A long, largely hydrophobic strand poses a double problem for a binder: its backbone needs hydrogen-bond partners, and its greasy side chains need cover from water. Such a strand, flanked by loops and a neighbouring sheet, forms the site on this nuclease from Iodobacter fluviatilis. All structures and outcomes here are computational predictions, plausible guesses rather than measured results.

Target sequence: MMNPNQIRNILISGLLTVAVSNLAGCDAPKPPLLGTESNAPDTLSGVVRGVMDGDTVKISDGTKEVKCRLAQIDAPEKNQQGGKASKKALSDLIFGKTVSYIVVDTDQYKRSVCKIFSQGEDINAAQLKSGNAWVYTAFNKDPNYVDLQNQARQARLGLWSDQNPIPPWEYRKSNKKSR

Starting minibinder, 76 residues: GYITTQYTIYIVSVKQIAPDRLLARVKIFYFYDGRLRGLRANVIVGYRPDLTEEQIVRKIEAAILRVLAADLLRRQ

This is the structural model for those sequences.
């Protein structure tokens, strides 16, 4: 028996297509939004000043710098197979560019957990589409992101060109033993 | 014609407000006219104890997509 009051911090992304009709010929008044209307957007903007790996970047607004970890995905580690390619793919997409982003969480290491957009493109999704990251969430996998990962896998893109790619969370477990 | 937009729905929290009703606080992010737009909304969805978390999340998504579709049509 689940307790619905425990549902929180869930992200769902996707595409919505709406058929547009030119019928009626008049502009309807703005429909009321459910709940509280707000014109104070939770969106932020900045320039990508660093790409640390395939799912971590530094963004500057000119006064401060934020380290963003891309939400819902997990890229290969720097020293893991595919890590350099994943980092390069992300760098090619956004390094030096102005991006829009939203912060959806702060992790225990004080990184912002972000959804990042450039020129209308969801960059977290783009890493999945190109086979440069895995879908990762402990709670509920976004089915639209899962579809993107499956499409990249079927096309054998990036990570999926290897027969048995190792997920980063398994790689981290295998490499936590220290001397 | 058609309008297509990328969206992100952030379900901030869910509260049971009656035996058969949930209140979800959400933030909605979507692209229109080349810009990322953000909205806050509260939605009420039906609840039954046999629903899984995933089913509840899908009901919330469906409710939000109806609101977003109406907003996109209004902007035409």
């Amino acid at each position: 028996m689940m307790n619905p009051n425990q549902i929180r911090n869930i992200l769902i992304s996707g595409l919505l297509t709406v058929a547009v009709s030119n019928l009626a010929g008049c502009d309807a008044p703005k429909p009321p939004l459910l709940g509280t209307e707000s014109n104070a957007p939770d969106t932020l903007s900045g320039v990508v000043r660093g790409v640390m790996d395939g799912d971590t970047v530094k963004i500057s607004d000119g006064t401060k710098e934020v380290k963003c970890r891309l939400a819902q995905i997990d890229a290969p580690e720097k020293n893991q197979q595919g890590g350099k390619a994943s980092k390069k793919a992300l760098s090619d997409l956004i390094f030096g560019k102005t991006v829009s982003y939203i912060v959806v969480d702060t992790d225990q290491y004080k990184r912002s957990v972000c959804k990042i957009f450039s020129q209308g493109e969801d960059i977290n999704a783009a890493q999945l589409k190109s086979g440069n990251a895995w879908v990762y969430t402990a709670f509920n996998k976004d089915p639209n992101y899962v579809d993107l990962q499956n499409q990249a896998r079927q096309a054998r893109l990036g990570l999926w060109s290897d027969q048995n790619p190792i997920p980063p969370w398994e790689y981290r477990k295998s490499n936590k033993k220290s001397r | 014609g058609y309008i297509t937009t990328q969206y992100t729905i952030y379900i901030v929290s869910v509260k049971q407000i009656a035996p058969d009703r949930l209140l979800a606080r959400v933030k909605i992010f979507y692209f229109y006219d080349g810009r990322l737009r953000g909205l806050r909304a509260n939605v009420i969805v039906g609840y039954r104890p046999d629903l899984t978390e995933e089913q509840i999340v899908r009901k919330i998504e469906a409710a939000i997509l109806r609101v977003l579709a109406a907003d996109l049509l209004r902007r035409q």

The binder's first strand pairs with the target from Ile7 to Val20. Its second and third strands meet the target around Asp42, Ile102 and Phe117, while its helix runs past target Ile10, Ile12 and Leu16 toward the loop from Lys30 to Leu34. Each mutant is built on, and compared with, the best design so far, the baseline.

The first mutation, N42D, is in the binder's third strand, where the asparagine grazes target Gly35 and Thr36. With N42D, the binder is predicted to bind just as before, so the baseline stays. The aspartate forms a main-chain hydrogen bond with target Gly35, which needs no particular side chain.

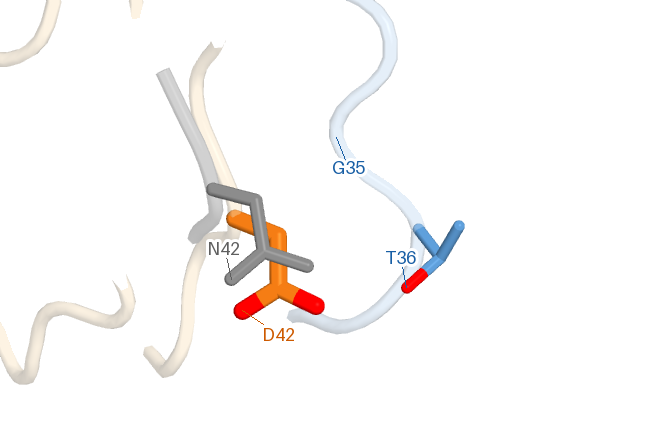
N42D beside target Gly35 and Thr36, with the old side chain in gray, the new one in orange and target residues in blue. Dashes in these pictures mark polar contacts in a single prediction; only those that persist from model to model count as bonds in the text.

P49K replaces a binder loop proline that brushes target Met1. For this variant, we'd expect binding on par with the baseline's, and it is set aside. The lysine finds no lasting partner, and the salt bridge from binder Lys27 to target Asp42 disappears, apparently at little cost.

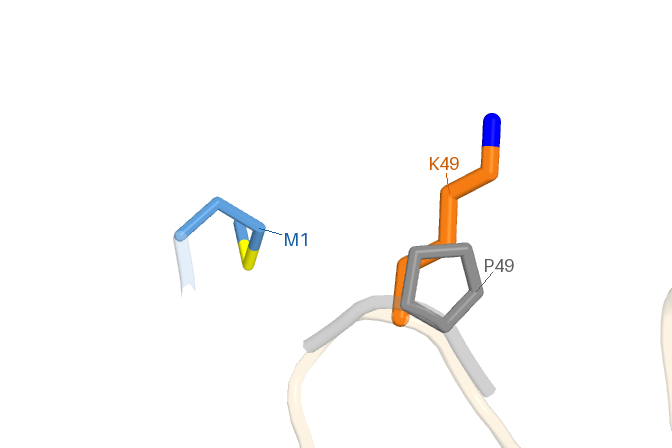
P49K near target Met1.

V12D puts a charge in the binder's first strand, where the valine's backbone hydrogen-bonds to that of target Asn9. When it is introduced, the predicted complex is about as tight, and valine stays. Aspartate keeps the same bond, suggesting that this position works through its main chain.

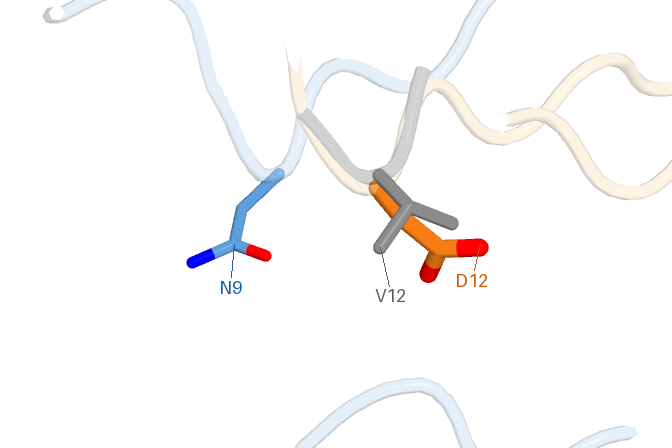
V12D opposite target Asn9.

E61V alters a glutamate in the binder's helix that rests against target Ile12. Carrying E61V, the binder is predicted to bind far less readily, and the mutation is dropped. The model can no longer place the binder reliably, so there are no new contacts to interpret. Valine might seem a natural partner for isoleucine, but it is short, beta-branched and a poor helix former, any of which could be the trouble.

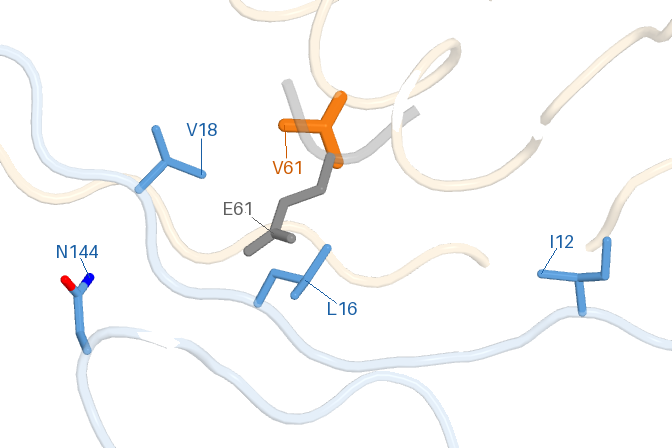
E61V with target Ile12, Leu16, Val18 and Asn144.

Q6N shortens a first-strand glutamine of the binder that lies against target Leu15 and hydrogen-bonds to the backbone of target Asp122. With Q6N present, the binder's predicted grip holds, leaving the baseline unchanged. Asparagine gives up both contacts and bonds to the backbone of target Gly120 instead, seemingly an even trade.

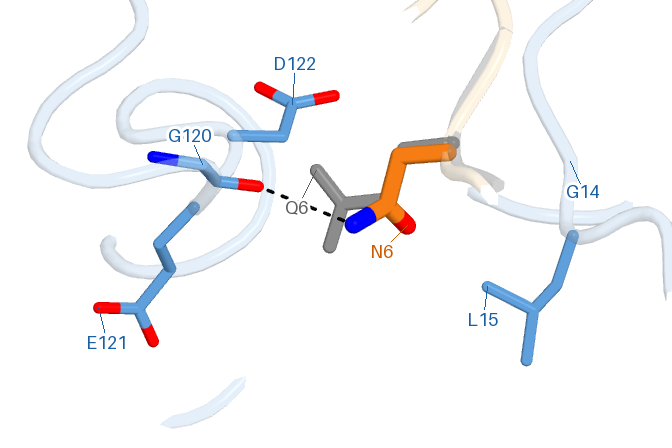
Q6N among target Leu15, Gly120 and Asp122.

Y10L falls further along that strand. The binder's tyrosine contacts target Asn9, Leu11 and Val104, hydrogen-bonding to Asn9 and to the Val104 backbone. With Y10L, the binder is predicted to bind more avidly, and this mutant becomes the baseline. Leucine keeps the packing with target Asn9 and Leu11 but makes neither hydrogen bond. Nearby, binder Ile11 gains contact with target Ile12, and binder Thr8 loses its bond to target Ser13. A smaller aliphatic side chain probably lets the paired strands settle together better, outweighing the lost polar contacts.

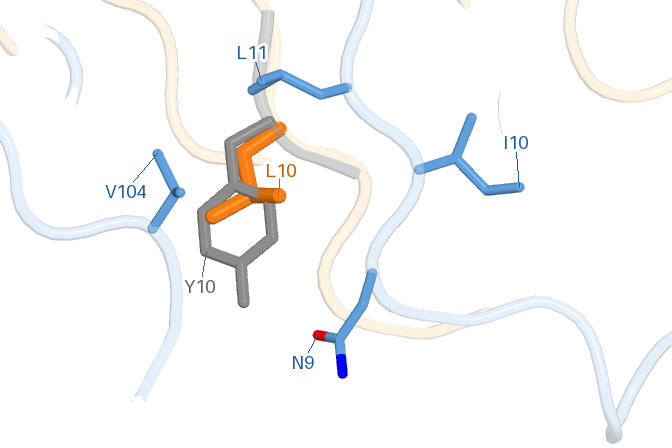
Y10L with target Asn9, Ile10, Leu11 and Val104.

P49K is now tried in the Y10L background, where the binder's proline has no persistent contact with the target. We'd expect binding to match the baseline's, so proline remains. Lysine makes no lasting contact either, consistent with a loop position outside the interface.

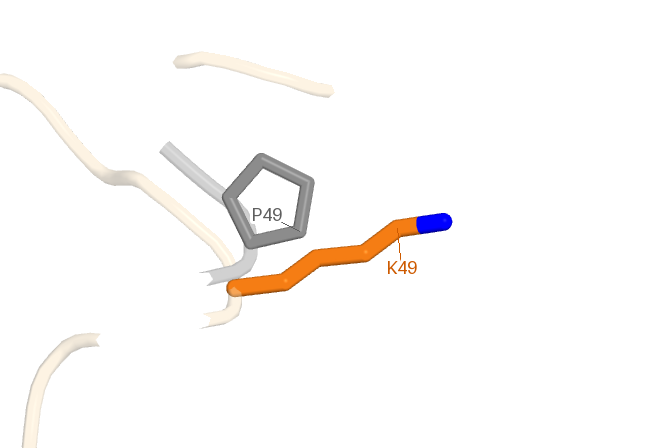
P49K, with no target residue close enough to draw.

Q6N also returns. In this baseline, the binder's glutamine touches target Leu15 and bonds to the backbone of target Gly120. Once asparagine is introduced, the modelled complex is no different in strength, and the mutation is not kept. Both contacts survive, so either amide seems long enough.

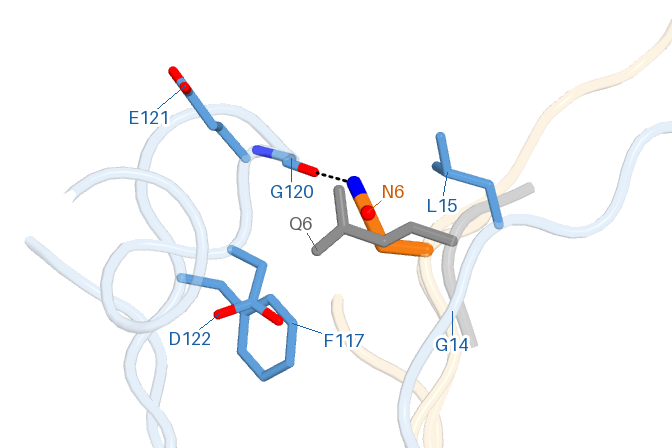
Q6N with target Leu15, Phe117 and Gly120.

V12D is retested too, with the binder's valine still paired to the backbone of target Asn9. The mutant is predicted to bind as before and is left behind. The main-chain bond persists, which probably explains the tolerance, while the salt bridge between binder Lys27 and target Asp42 lapses.

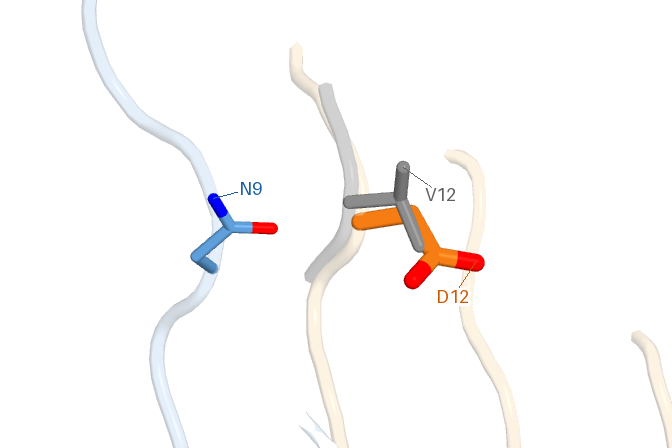
V12D beside target Asn9.

K59L swaps a lysine in the binder's helix that has no regular partner on the target. With leucine there, the binder's hold is expected to stay much the same, and the baseline stands. Leucine finds no partner either, so the added hydrophobicity presumably buys nothing. The bridge from binder Lys27 to target Asp42 is again absent.

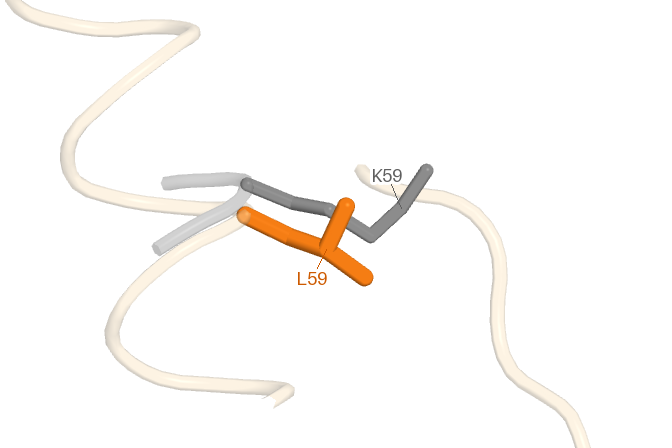
K59L, with no target residue within drawing range.

L73N makes a polar residue of a leucine that sits against target Val18, near the end of the binder's helix. With L73N, the binder is expected to bind about as avidly as before, and leucine is retained. Asparagine only skims target Ala19, Val20 and Ser21. The original hydrophobic contact appears too peripheral to matter much.

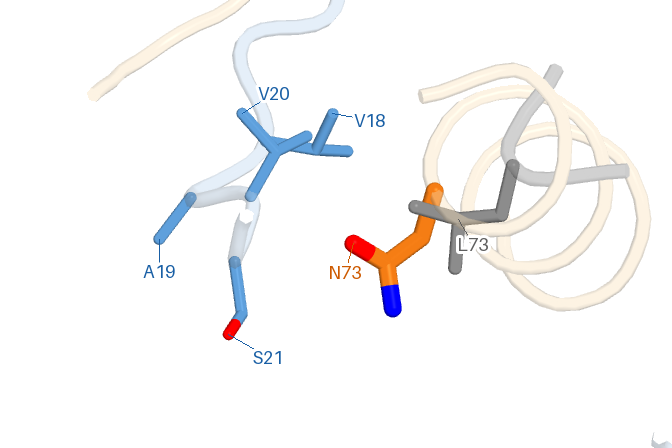
L73N near target Val18, Ala19, Val20 and Ser21.

N42E revisits the binder's third strand, where the asparagine now has a main-chain hydrogen bond to target Gly35. For this variant, we'd expect binding level with the baseline's, so it is not adopted. Glutamate preserves the bond. As with aspartate, the backbone seems to do the work and the charge is tolerated.

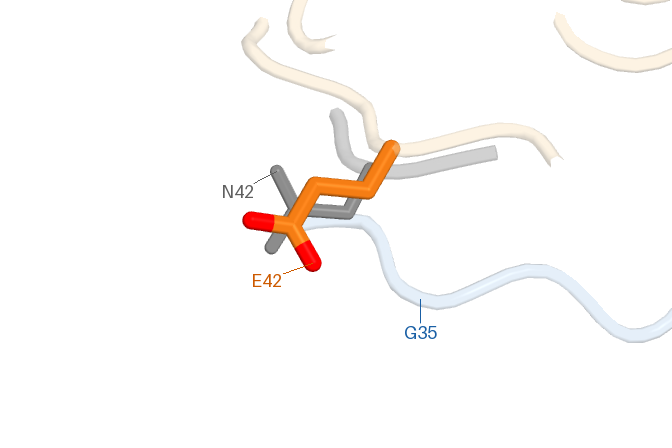
N42E beside target Gly35.

I64S trades a bulky isoleucine in the binder's helix, which makes no sustained contact with the target, for a small polar serine. When it is introduced, the predicted complex is far tighter, and the mutant carrying Y10L and I64S becomes the baseline. Serine has no sustained target contact either. Further along the helix, however, binder Arg74 gains packing with target Lys30 and Leu33 and a hydrogen bond to the backbone of target Pro31. Removing bulk may let the helix and that loop sit closer together, though the contacts do not reveal how.

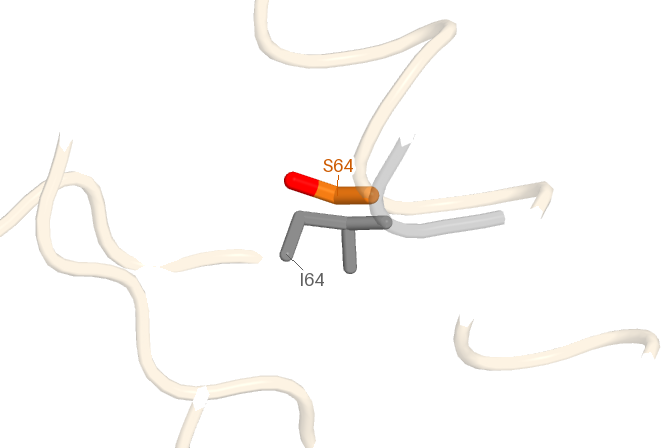
I64S, with no target residue near enough to show.

R74K changes that binder arginine, which lies along target Lys30, Pro31 and Leu33 and bonds to the Pro31 backbone, despite the like charge on Lys30. Bearing R74K, the binder is predicted to bind less readily, and arginine stays. Lysine makes no enduring contact. Binder Val67 shifts from target Leu34 to Leu33, while binder Ile44 picks up Leu34. Since the charge is conserved, the loop probably depends on arginine's reach and its flat, hydrogen-bonding guanidinium group.

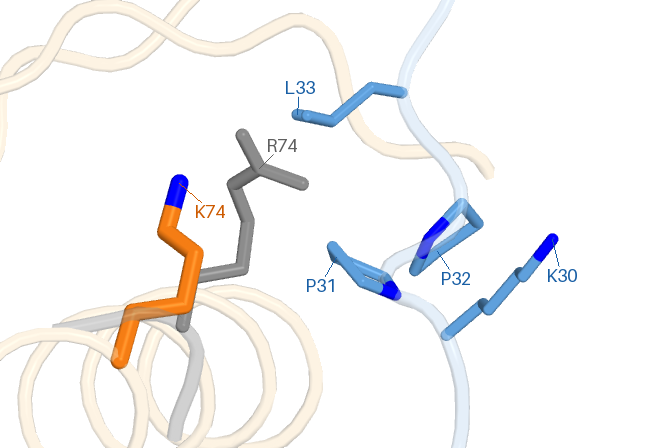
R74K with target Lys30, Pro31, Pro32 and Leu33.

F29S removes an aromatic ring from the binder's second strand, where it covers target Asp42, Thr43 and Ile102. With serine in place, the binder's hold is expected to loosen greatly, and the mutation is discarded. Of those partners, only Ile102 remains. Binder Val67 also loses target Leu34, and binder Arg74 loses its bond to target Pro31. The ring may therefore help position the whole stretch of target loop leading up to Asp42.

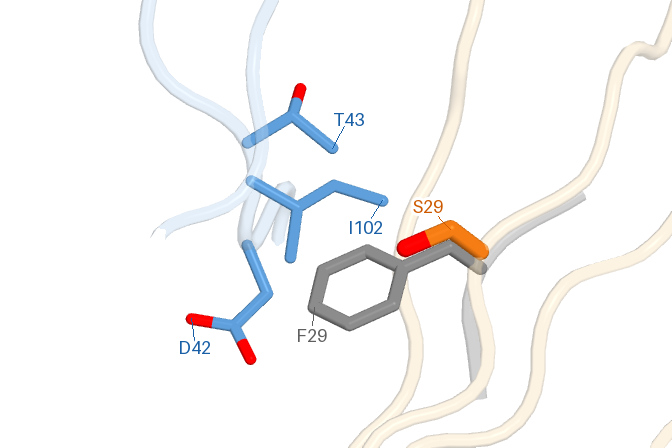
F29S with target Asp42, Thr43 and Ile102.

F29I puts a branched hydrophobic side chain in place of the same ring over target Asp42, Thr43 and Ile102. With F29I, the binder is predicted to bind far less avidly, so phenylalanine is kept. Isoleucine reaches target Ile102 and Phe117 but misses Asp42 and Thr43, and the same links from binder Val67 and Arg74 are lost. Hydrophobicity alone seems insufficient: both replacements point to a need for the ring's size and shape.

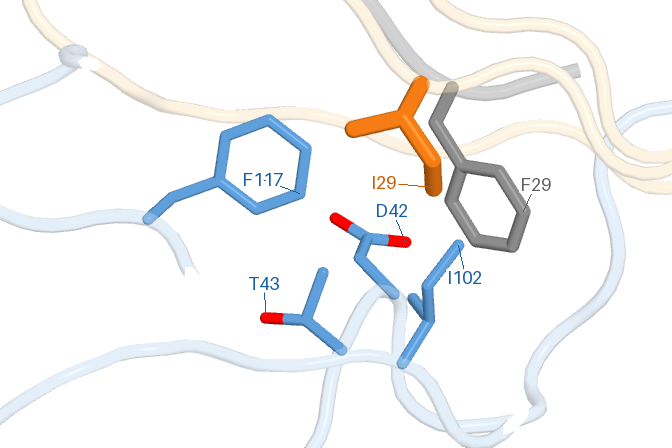
F29I with target Asp42, Thr43, Ile102 and Phe117.

I11V trims a first-strand isoleucine of the binder that pairs with the backbone of target Asn9 and Ile10 and touches target Ile10 and Ile12. We'd expect binding comparable to the baseline's, and isoleucine stays. Valine loses Ile12 but keeps the rest, which is apparently enough. Elsewhere, binder Leu73 gains target Val20, and binder Arg74 moves away from target Lys30.

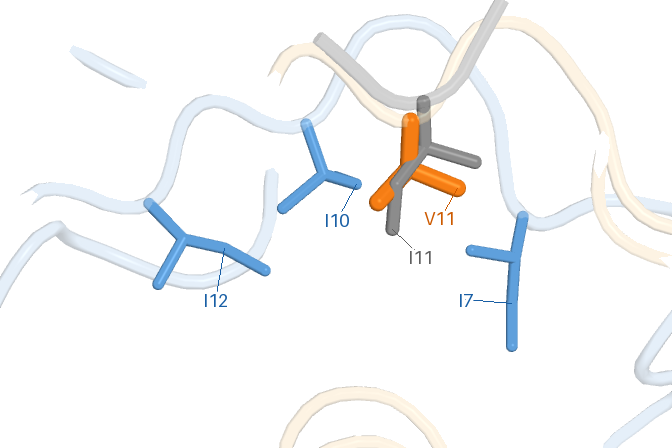
I11V with target Ile7, Ile10 and Ile12.

The best design overall carries Y10L and I64S. It is predicted to bind far better than the starting binder, with a confidently modelled interface.

Final sequence: GYITTQYTILIVSVKQIAPDRLLARVKIFYFYDGRLRGLRANVIVGYRPDLTEEQIVRKIEAASLRVLAADLLRRQ

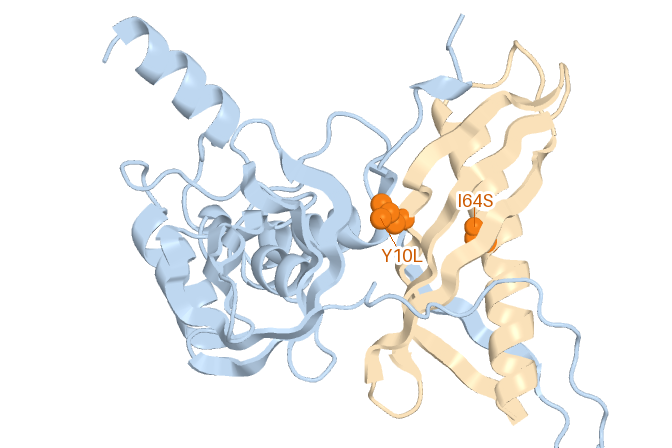
The final complex, with the target in pale blue, the binder in pale orange and the side chains changed by Y10L and I64S as orange spheres.

For this target, the predictions favor a long binder strand that pairs with the backbone from Ile7 to Val20. Along that strand, they prefer leucine to tyrosine at binder position 10, against target Asn9 and Leu11, and accept either isoleucine or valine at 11. They favor phenylalanine at binder position 29, spanning target Asp42, Thr43 and Ile102. In the binder's helix, they favor glutamate at 61 against target Ile12, a small serine at 64, and arginine at 74 to engage the target loop around Pro31.

The substitutions to avoid, on these predictions, are serine or isoleucine at binder position 29, valine at 61 and lysine at 74. Binder positions 6, 12, 42, 49, 59 and 73 tolerate the changes tried but gain nothing from them, and the salt bridge to target Asp42 from binder Lys27 looks dispensable. The modelled interface seems to depend more on backbone pairing and side-chain fit than on added charge or hydrophobicity.